# Fitting a minibinder to a head-tail adaptor protein

The surface that this binder covered was a patch of β-strands bearing a tryptophan, a glutamine and leucines, with two arginines in a loop beside it. It belonged to our target, a head-tail adaptor protein from Alphaproteobacteria.

Target sequence: MSAAARRVLAALYAVTVTETPYGGQARTYELLGQIWLNPGKVGGRRRSGPDGQQRIETWRVTTGLDPRLNAGRVLEFEGVRWRILAVATGPAETDLELERLA

Starting minibinder, 70 residues: SSEWIEANRRAFKRLMEEELERRGRDVEAFRKFFSDMPPPETRDDLLQMMKFVARRFGLEDVLEEFLRQQ

The two are predicted to dock like this:
Amino acid sequence: MSAAARRVLAALYAVTVTETPYGGQARTYELLGQIWLNPGKVGGRRRSGPDGQQRIETWRVTTGLDPRLNAGRVLEFEGVRWRILAVATGPAETDLELERLA
Amino acid sequence: SSEWIEANRRAFKRLMEEELERRGRDVEAFRKFFSDMPPPETRDDLLQMMKFVARRFGLEDVLEEFLRQQ
């Protein structure tokens, strides 16, 4: 009997933010590679935004040990991008807290 | 098992290389992308990997035909 959900394949991106000459910001996404994720709980949190309180989707996943996993980097799974908010590295696994971007 | 996974991974890789070359696309970019992928351990892993790659390179129709022949 399988005790774990099927793992899913995600793309991992580094994100570089630069200021444009006209006062804005540009984001560049560099593909670092792919990584297997073990899906965990999908949830939400409330955050103050321009239109009041907003619900932001969150997703908790686990994966192996991988030095490329840093807060601020982005995972893409099935066309949806998730920012890594927190990385908790244990002895054999890494726990990630993700926030949906788009 | 392991032998089946590796055989199908190689067959899929070859198919993708041939199709990309036929369409005049960058086969070396594909090879690097494919070589950097984490190894599949199960048949489901391999299927996900193939779908991921086919979607990445816009060749989902090629993958569908590959799977139908299996």

At the outset, the binder's second helix placed Phe33 against the target, and the following loop contributed Met37, Pro38 and Pro39. Its third helix supplied Asp44, Asp45, Gln48 and Phe52. Nothing here was measured: every structure was predicted, and every effect on binding was inferred by scoring the modelled interface.

## 1. M37Y+D45Q+Q48F

Predicted affinity was far lower for M37Y+D45Q+Q48F than for the starting design. Binder Met37 had rested against target Gln34, Asp45 had paired with target Arg7, and Gln48 had hydrogen-bonded to the target backbone at Arg7 and Leu9. The mutant could not be placed reliably, and no single edit could be blamed.

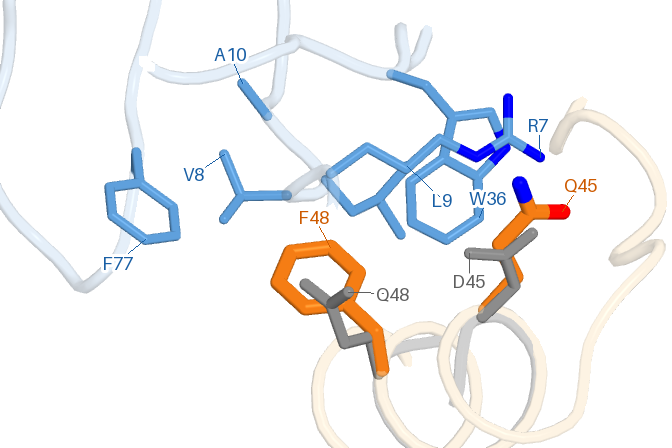
Q48F and D45Q overlaid on the earlier pose near target Arg7, Leu9 and Trp36, with old side chains gray, new ones orange and target residues blue. In every panel, a dashed line is a polar contact in that particular model; a bond that most other predictions lack is treated as absent in the text.

## 2. Q48W

Q48W alone was predicted to impair binding severely, leaving no dependable binding mode. Glutamine's amide can both donate and accept hydrogen bonds, which suits an exposed stretch of backbone. Tryptophan probably could not reproduce that pairing, and its bulk may have crowded target Trp36.

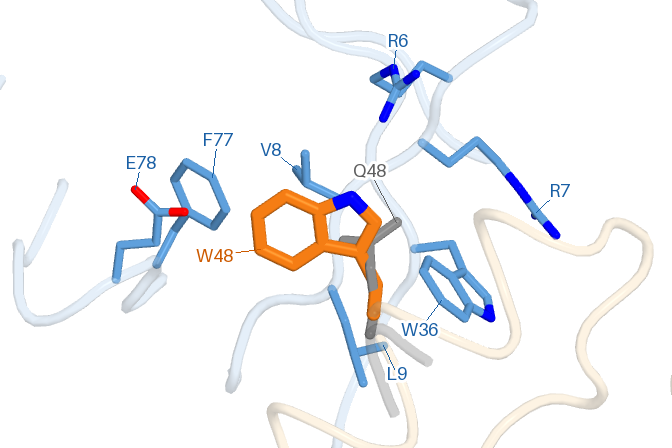
Q48W beside target Arg7, Val8, Leu9 and Trp36.

## 3. M37H+E41D

M37H+E41D was far inferior by the score. In the binder's loop, Met37 had lain against target Gln34, while Glu41 had only grazed target Arg7. A rigid polar ring and a shorter acid may have fitted less well, but the mutant's position was too uncertain to tell.

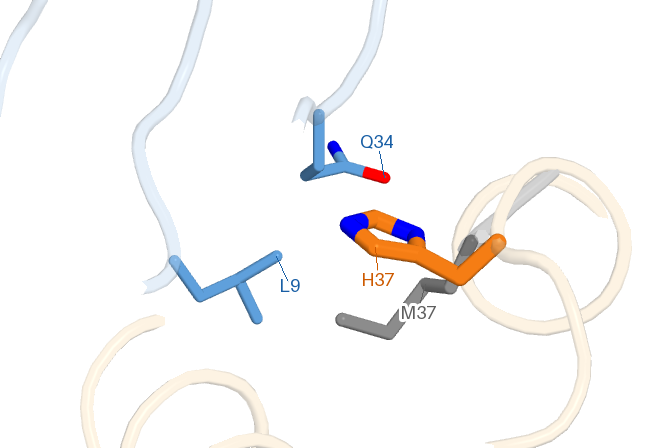
M37H superimposed on the earlier pose, with target Leu9 and Gln34.

## 4. F33S+Q48T+R55N

F33S+Q48T+R55N left predicted affinity about the same and was not kept. Binder Ser33 gave up most of phenylalanine's packing, and Asn55 lost a faint contact with target Glu78 and Gly79. Thr48 still met target Trp36, though without glutamine's hydrogen bonds. A new backbone hydrogen bond from binder Pro38 to that tryptophan may have compensated.

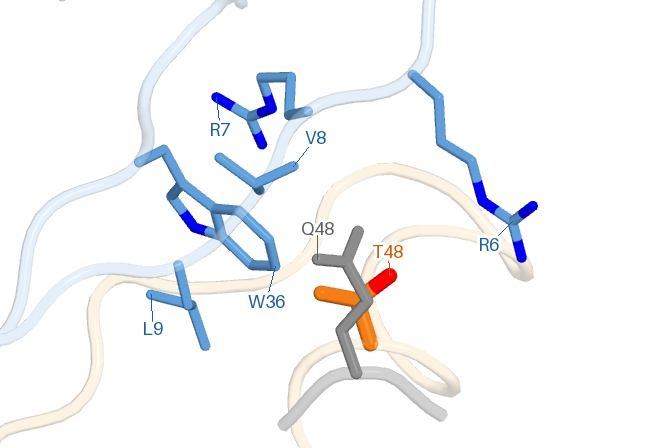
Q48T among target Arg7, Val8, Leu9 and Trp36.

## 5. E41L

The predicted effect of E41L was neutral. Leucine lay against target Arg7, which glutamate had scarcely reached, and binder Pro38 again gained its backbone bond to target Trp36. These extra contacts brought no clear benefit, so the starting design stayed.

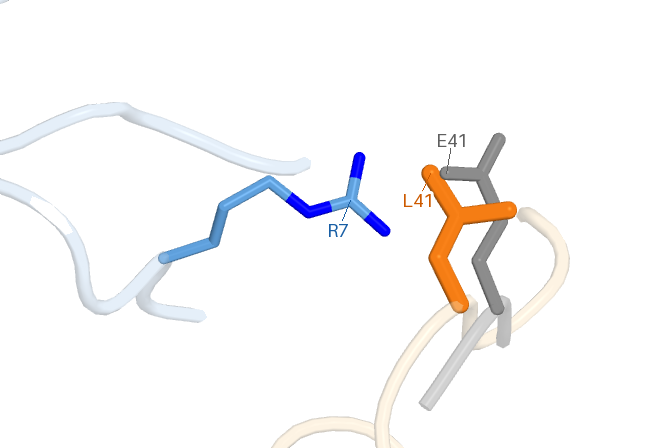
E41L next to target Arg7.

## 6. F52N

F52N was predicted to destabilize the complex. The binder's phenylalanine had covered target Leu9, Ala10, Ala11 and Gln34, whereas the mutant had no trustworthy placement. A polar amide may have been poorly suited to this largely nonpolar patch.

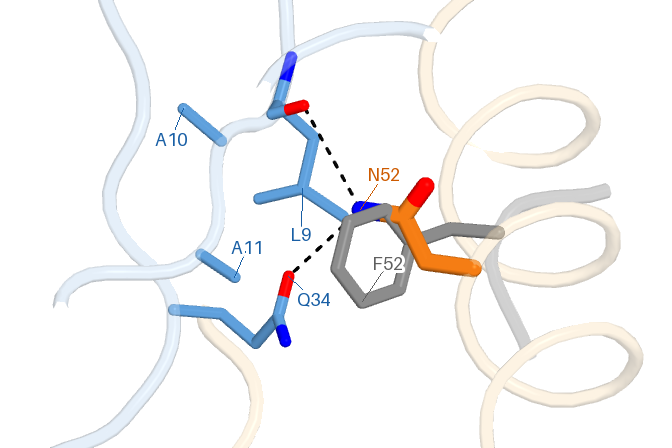
F52N facing target Leu9, Ala10, Ala11 and Gln34.

## 7. D45S+Q48F

For D45S+Q48F, the predicted effect was strongly negative. Serine removed the charge that had paired with target Arg7, and phenylalanine removed the amide that had bonded to the target backbone. Either loss could explain why no convincing complex emerged.

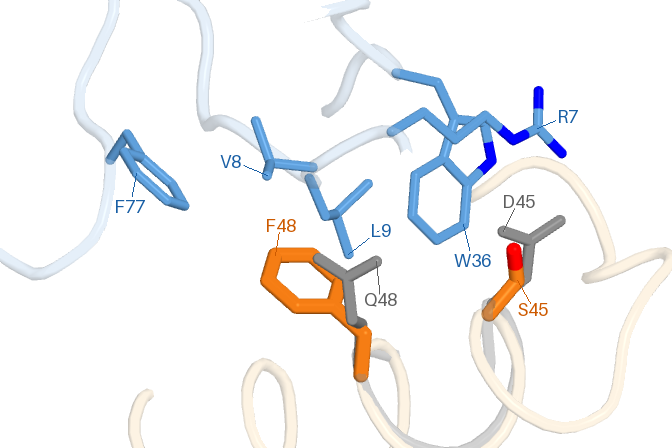
Q48F and D45S laid onto the earlier pose near target Arg7, Leu9 and Trp36.

## 8. M37Y

M37Y by itself gave much lower predicted affinity, with no reliable pose. Methionine is slender and flexible, and the space beside target Gln34 probably could not accommodate a broad ring. This edit could therefore have contributed to the first mutant's decline.

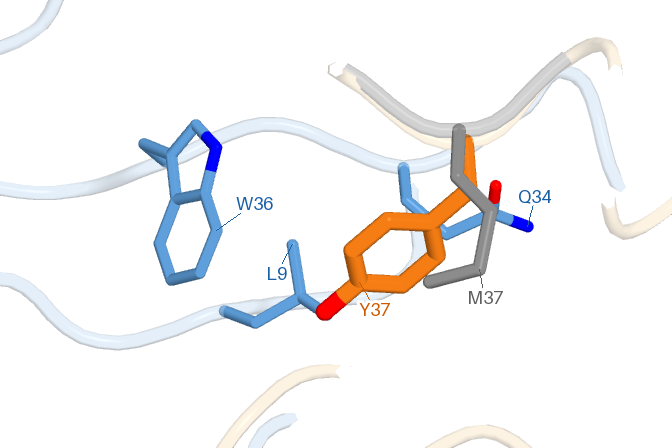
M37Y overlaid on the earlier pose, with target Leu9, Gln34 and Trp36.

## 9. M37F+E41D+D45P

M37F+E41D+D45P was predicted to destabilize the complex greatly, and its contacts could not be established. Besides shortening Glu41, it put another ring at binder position 37 and removed an acidic partner of target Arg7. Proline, which lacks a backbone amide hydrogen, may also have disturbed the third helix.

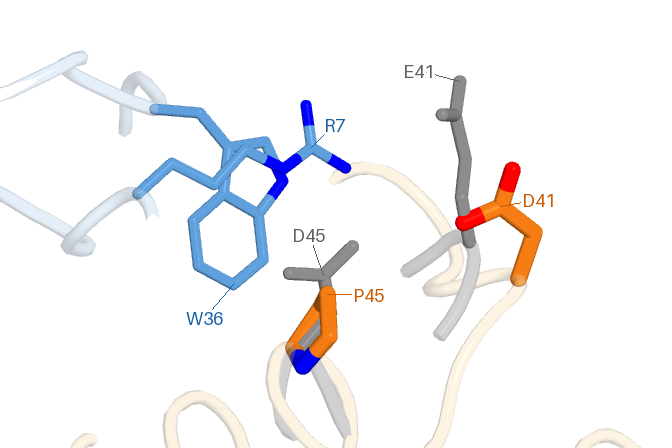
D45P and E41D placed on the earlier pose beside target Arg7 and Trp36.

## 10. D44T+D45E

D44T+D45E was predicted to improve binding and became the best design so far. Binder Thr44 still touched target Arg6 but gave up the salt bridge. Glu45, one methylene longer than aspartate, kept its bridge to target Arg7 and packed against both that residue and Trp36.

Elsewhere, binder Glu41 gained a salt bridge to Arg7, and Pro38 a backbone bond to Trp36. A better fit around the arginine was a plausible cause, although neither edit was tested alone.

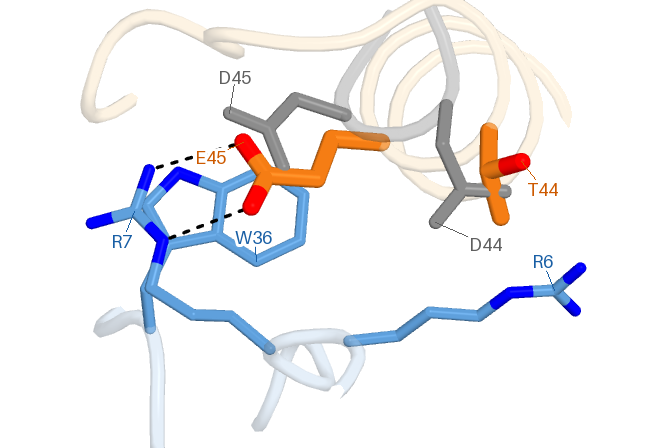
D45E and D44T with target Arg6, Arg7 and Trp36.

## 11. E41A+Q48S

Against that new design, E41A+Q48S was far inferior by the score. Alanine erased the recently formed bridge to target Arg7, while serine was probably too short to replace glutamine against the target backbone and Trp36. With no credible pose, the two losses could not be weighed.

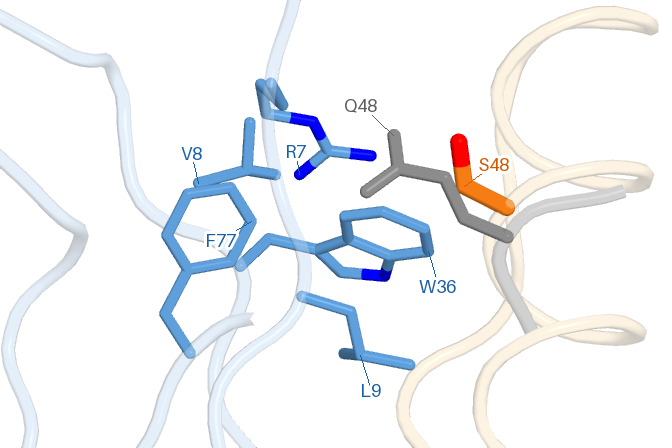
Q48S near target Arg7, Val8, Leu9 and Trp36.

## 12. E45K+R56Y

Predicted affinity fell sharply with E45K+R56Y, and the binder's placement became uncertain. Its Arg56 had only brushed target Leu31, whereas Glu45 had paired with target Arg7. Repulsion between the new lysine and that arginine seemed the likelier cause, though the tyrosine could not be excluded.

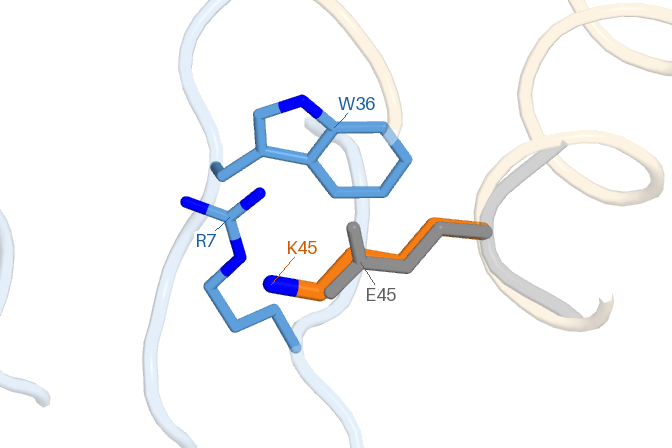
E45K superimposed on the earlier pose, with target Arg7 and Trp36.

## 13. E41R+E45D

E41R+E45D had a negative predicted effect. Binder Asp45 retained the salt bridge to target Arg7 but no longer packed against it. Arg41 did lie against that arginine, bringing two positive charges together where there had been an attractive pair. Both changes may have cost something.

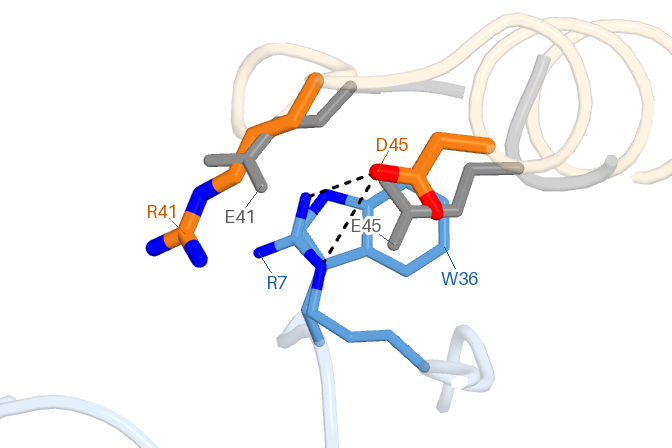
E45D and E41R around target Arg7 and Trp36.

## 14. F33H+E45M+R56P

F33H+E45M+R56P was predicted to impair binding badly, and no dependable complex was found. Histidine made the ring facing target Leu31 and Gln34 more polar, methionine offered no charge to target Arg7, and proline risked kinking the binder's third helix. Any of these could have contributed.

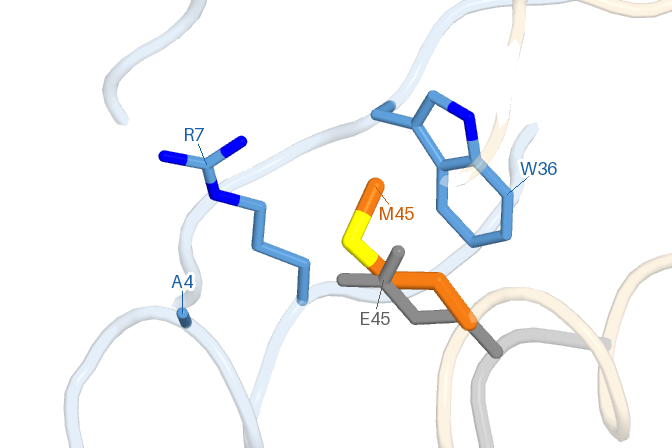
E45M with target Ala4, Arg7 and Trp36.

## 15. F33I+M37V+R56M

Predicted affinity was lower for F33I+M37V+R56M. Binder Val37 added packing against target Leu9, and Met56 settled onto target Leu31, but Ile33 made only glancing contact. In the binder's loop, Pro38 lost target Gln34 and Pro39 lost its backbone bond to target Trp36. Loosening that loop may have outweighed the new nonpolar contacts.

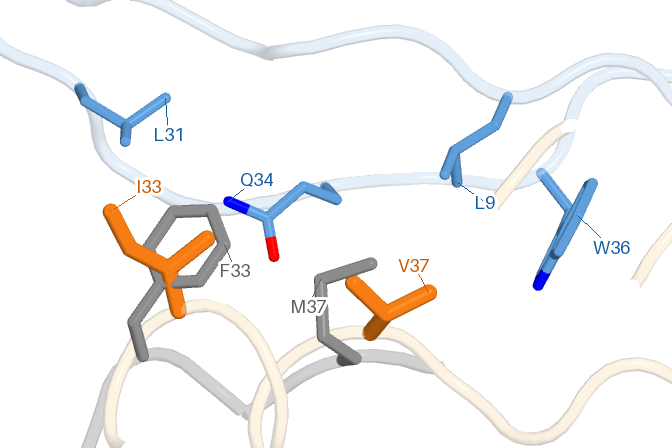
M37V and F33I opposite target Leu9, Leu31, Gln34 and Trp36.

## 16. F52A

F52A was superior by the score and was carried forward. Phenylalanine had covered target Leu9, Ala11 and Gln34, while alanine hardly reached Leu9. Binder Phe33 also lost its packing against Gln34, so the contacts did not explain the gain. Alanine is nonpolar and favors helices, which might account for its faring differently from asparagine.

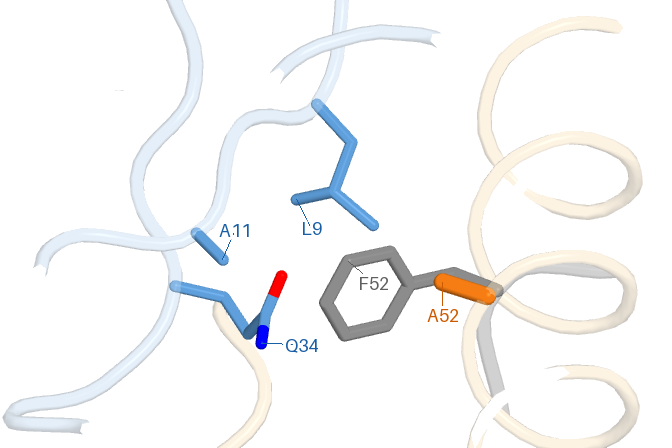
F52A facing target Leu9, Ala11 and Gln34.

## 17. P39K+T44D+R55K

P39K+T44D+R55K was predicted to stabilize the complex further, making it the best design so far. Binder Thr44 had by now lost steady contact with the target, and restoring aspartate recovered both packing and a salt bridge with target Arg6. Lys39 kept the backbone bond to target Trp36, although Pro38 lost its own, and Lys55 made no lasting contact. The restored bridge was an appealing explanation, but no mutant isolated it.

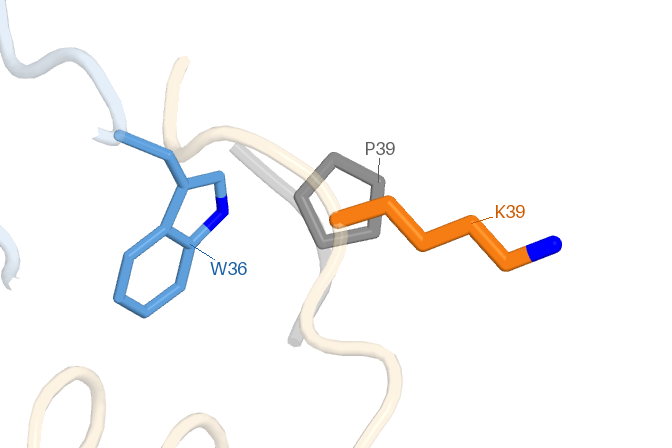
P39K beside target Trp36.

## 18. K39R

K39R made no appreciable difference to predicted binding, so lysine stayed. Arginine formed the same hydrogen bond to target Trp36. Because that bond came from the binder's backbone, the choice between these side chains probably mattered little.

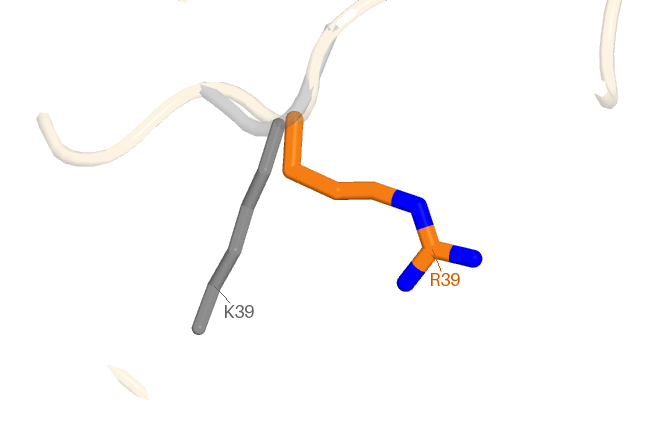
K39R, with no target residue near enough to be drawn.

## 19. F33G+E41L+R56K

The predicted effect of F33G+E41L+R56K was strongly negative, even though binder Pro38 regained its backbone bond to target Trp36. Lys56 grazed target Leu31 much as arginine had. Gly33 lost the remaining light contacts and may have loosened the second helix, while Leu41 gave up the salt bridge to target Arg7. E41L had been neutral earlier, but at that stage there had been no such bridge to lose.

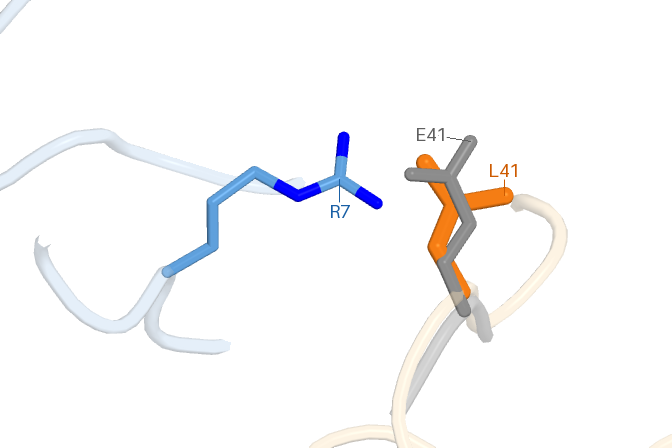
E41L alongside target Arg7.

## The resulting design and what the target favored

The best design overall was mutant 17, whose predicted affinity was far higher than at the start and whose interface was modelled with confidence. It carried P39K+D45E+F52A+R55K, with position 44 back at aspartate.

Final sequence: SSEWIEANRRAFKRLMEEELERRGRDVEAFRKFFSDMPKPETRDELLQMMKAVAKRFGLEDVLEEFLRQQ

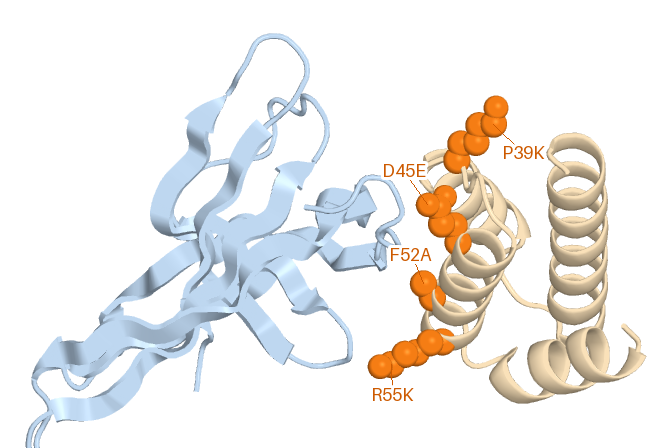
The whole final complex, with the target pale blue, the binder pale orange and side chains that differ from the start as orange spheres.

The predictions favored acids facing the target's arginines: binder Asp44 against Arg6, and Glu41 and Glu45 around Arg7. They also favored keeping binder Gln48, which bonded to the target backbone at Arg7 and Leu9 and packed against Val8 and Trp36, although threonine was tolerated in one combination.

In the binder's loop, the preferred arrangement was a flexible Met37 against target Gln34, Pro38 nestled among target Leu9, Gln34, Ile35 and Trp36, and a backbone bond from position 39, where lysine and arginine served equally. At binder position 52, a small alanine was favored over phenylalanine.

The predictions argued against aromatic rings at binder positions 37 and 48 and asparagine at 52. On the less direct evidence of combined edits, they also argued against removing or reversing the negative charges paired with target Arg7.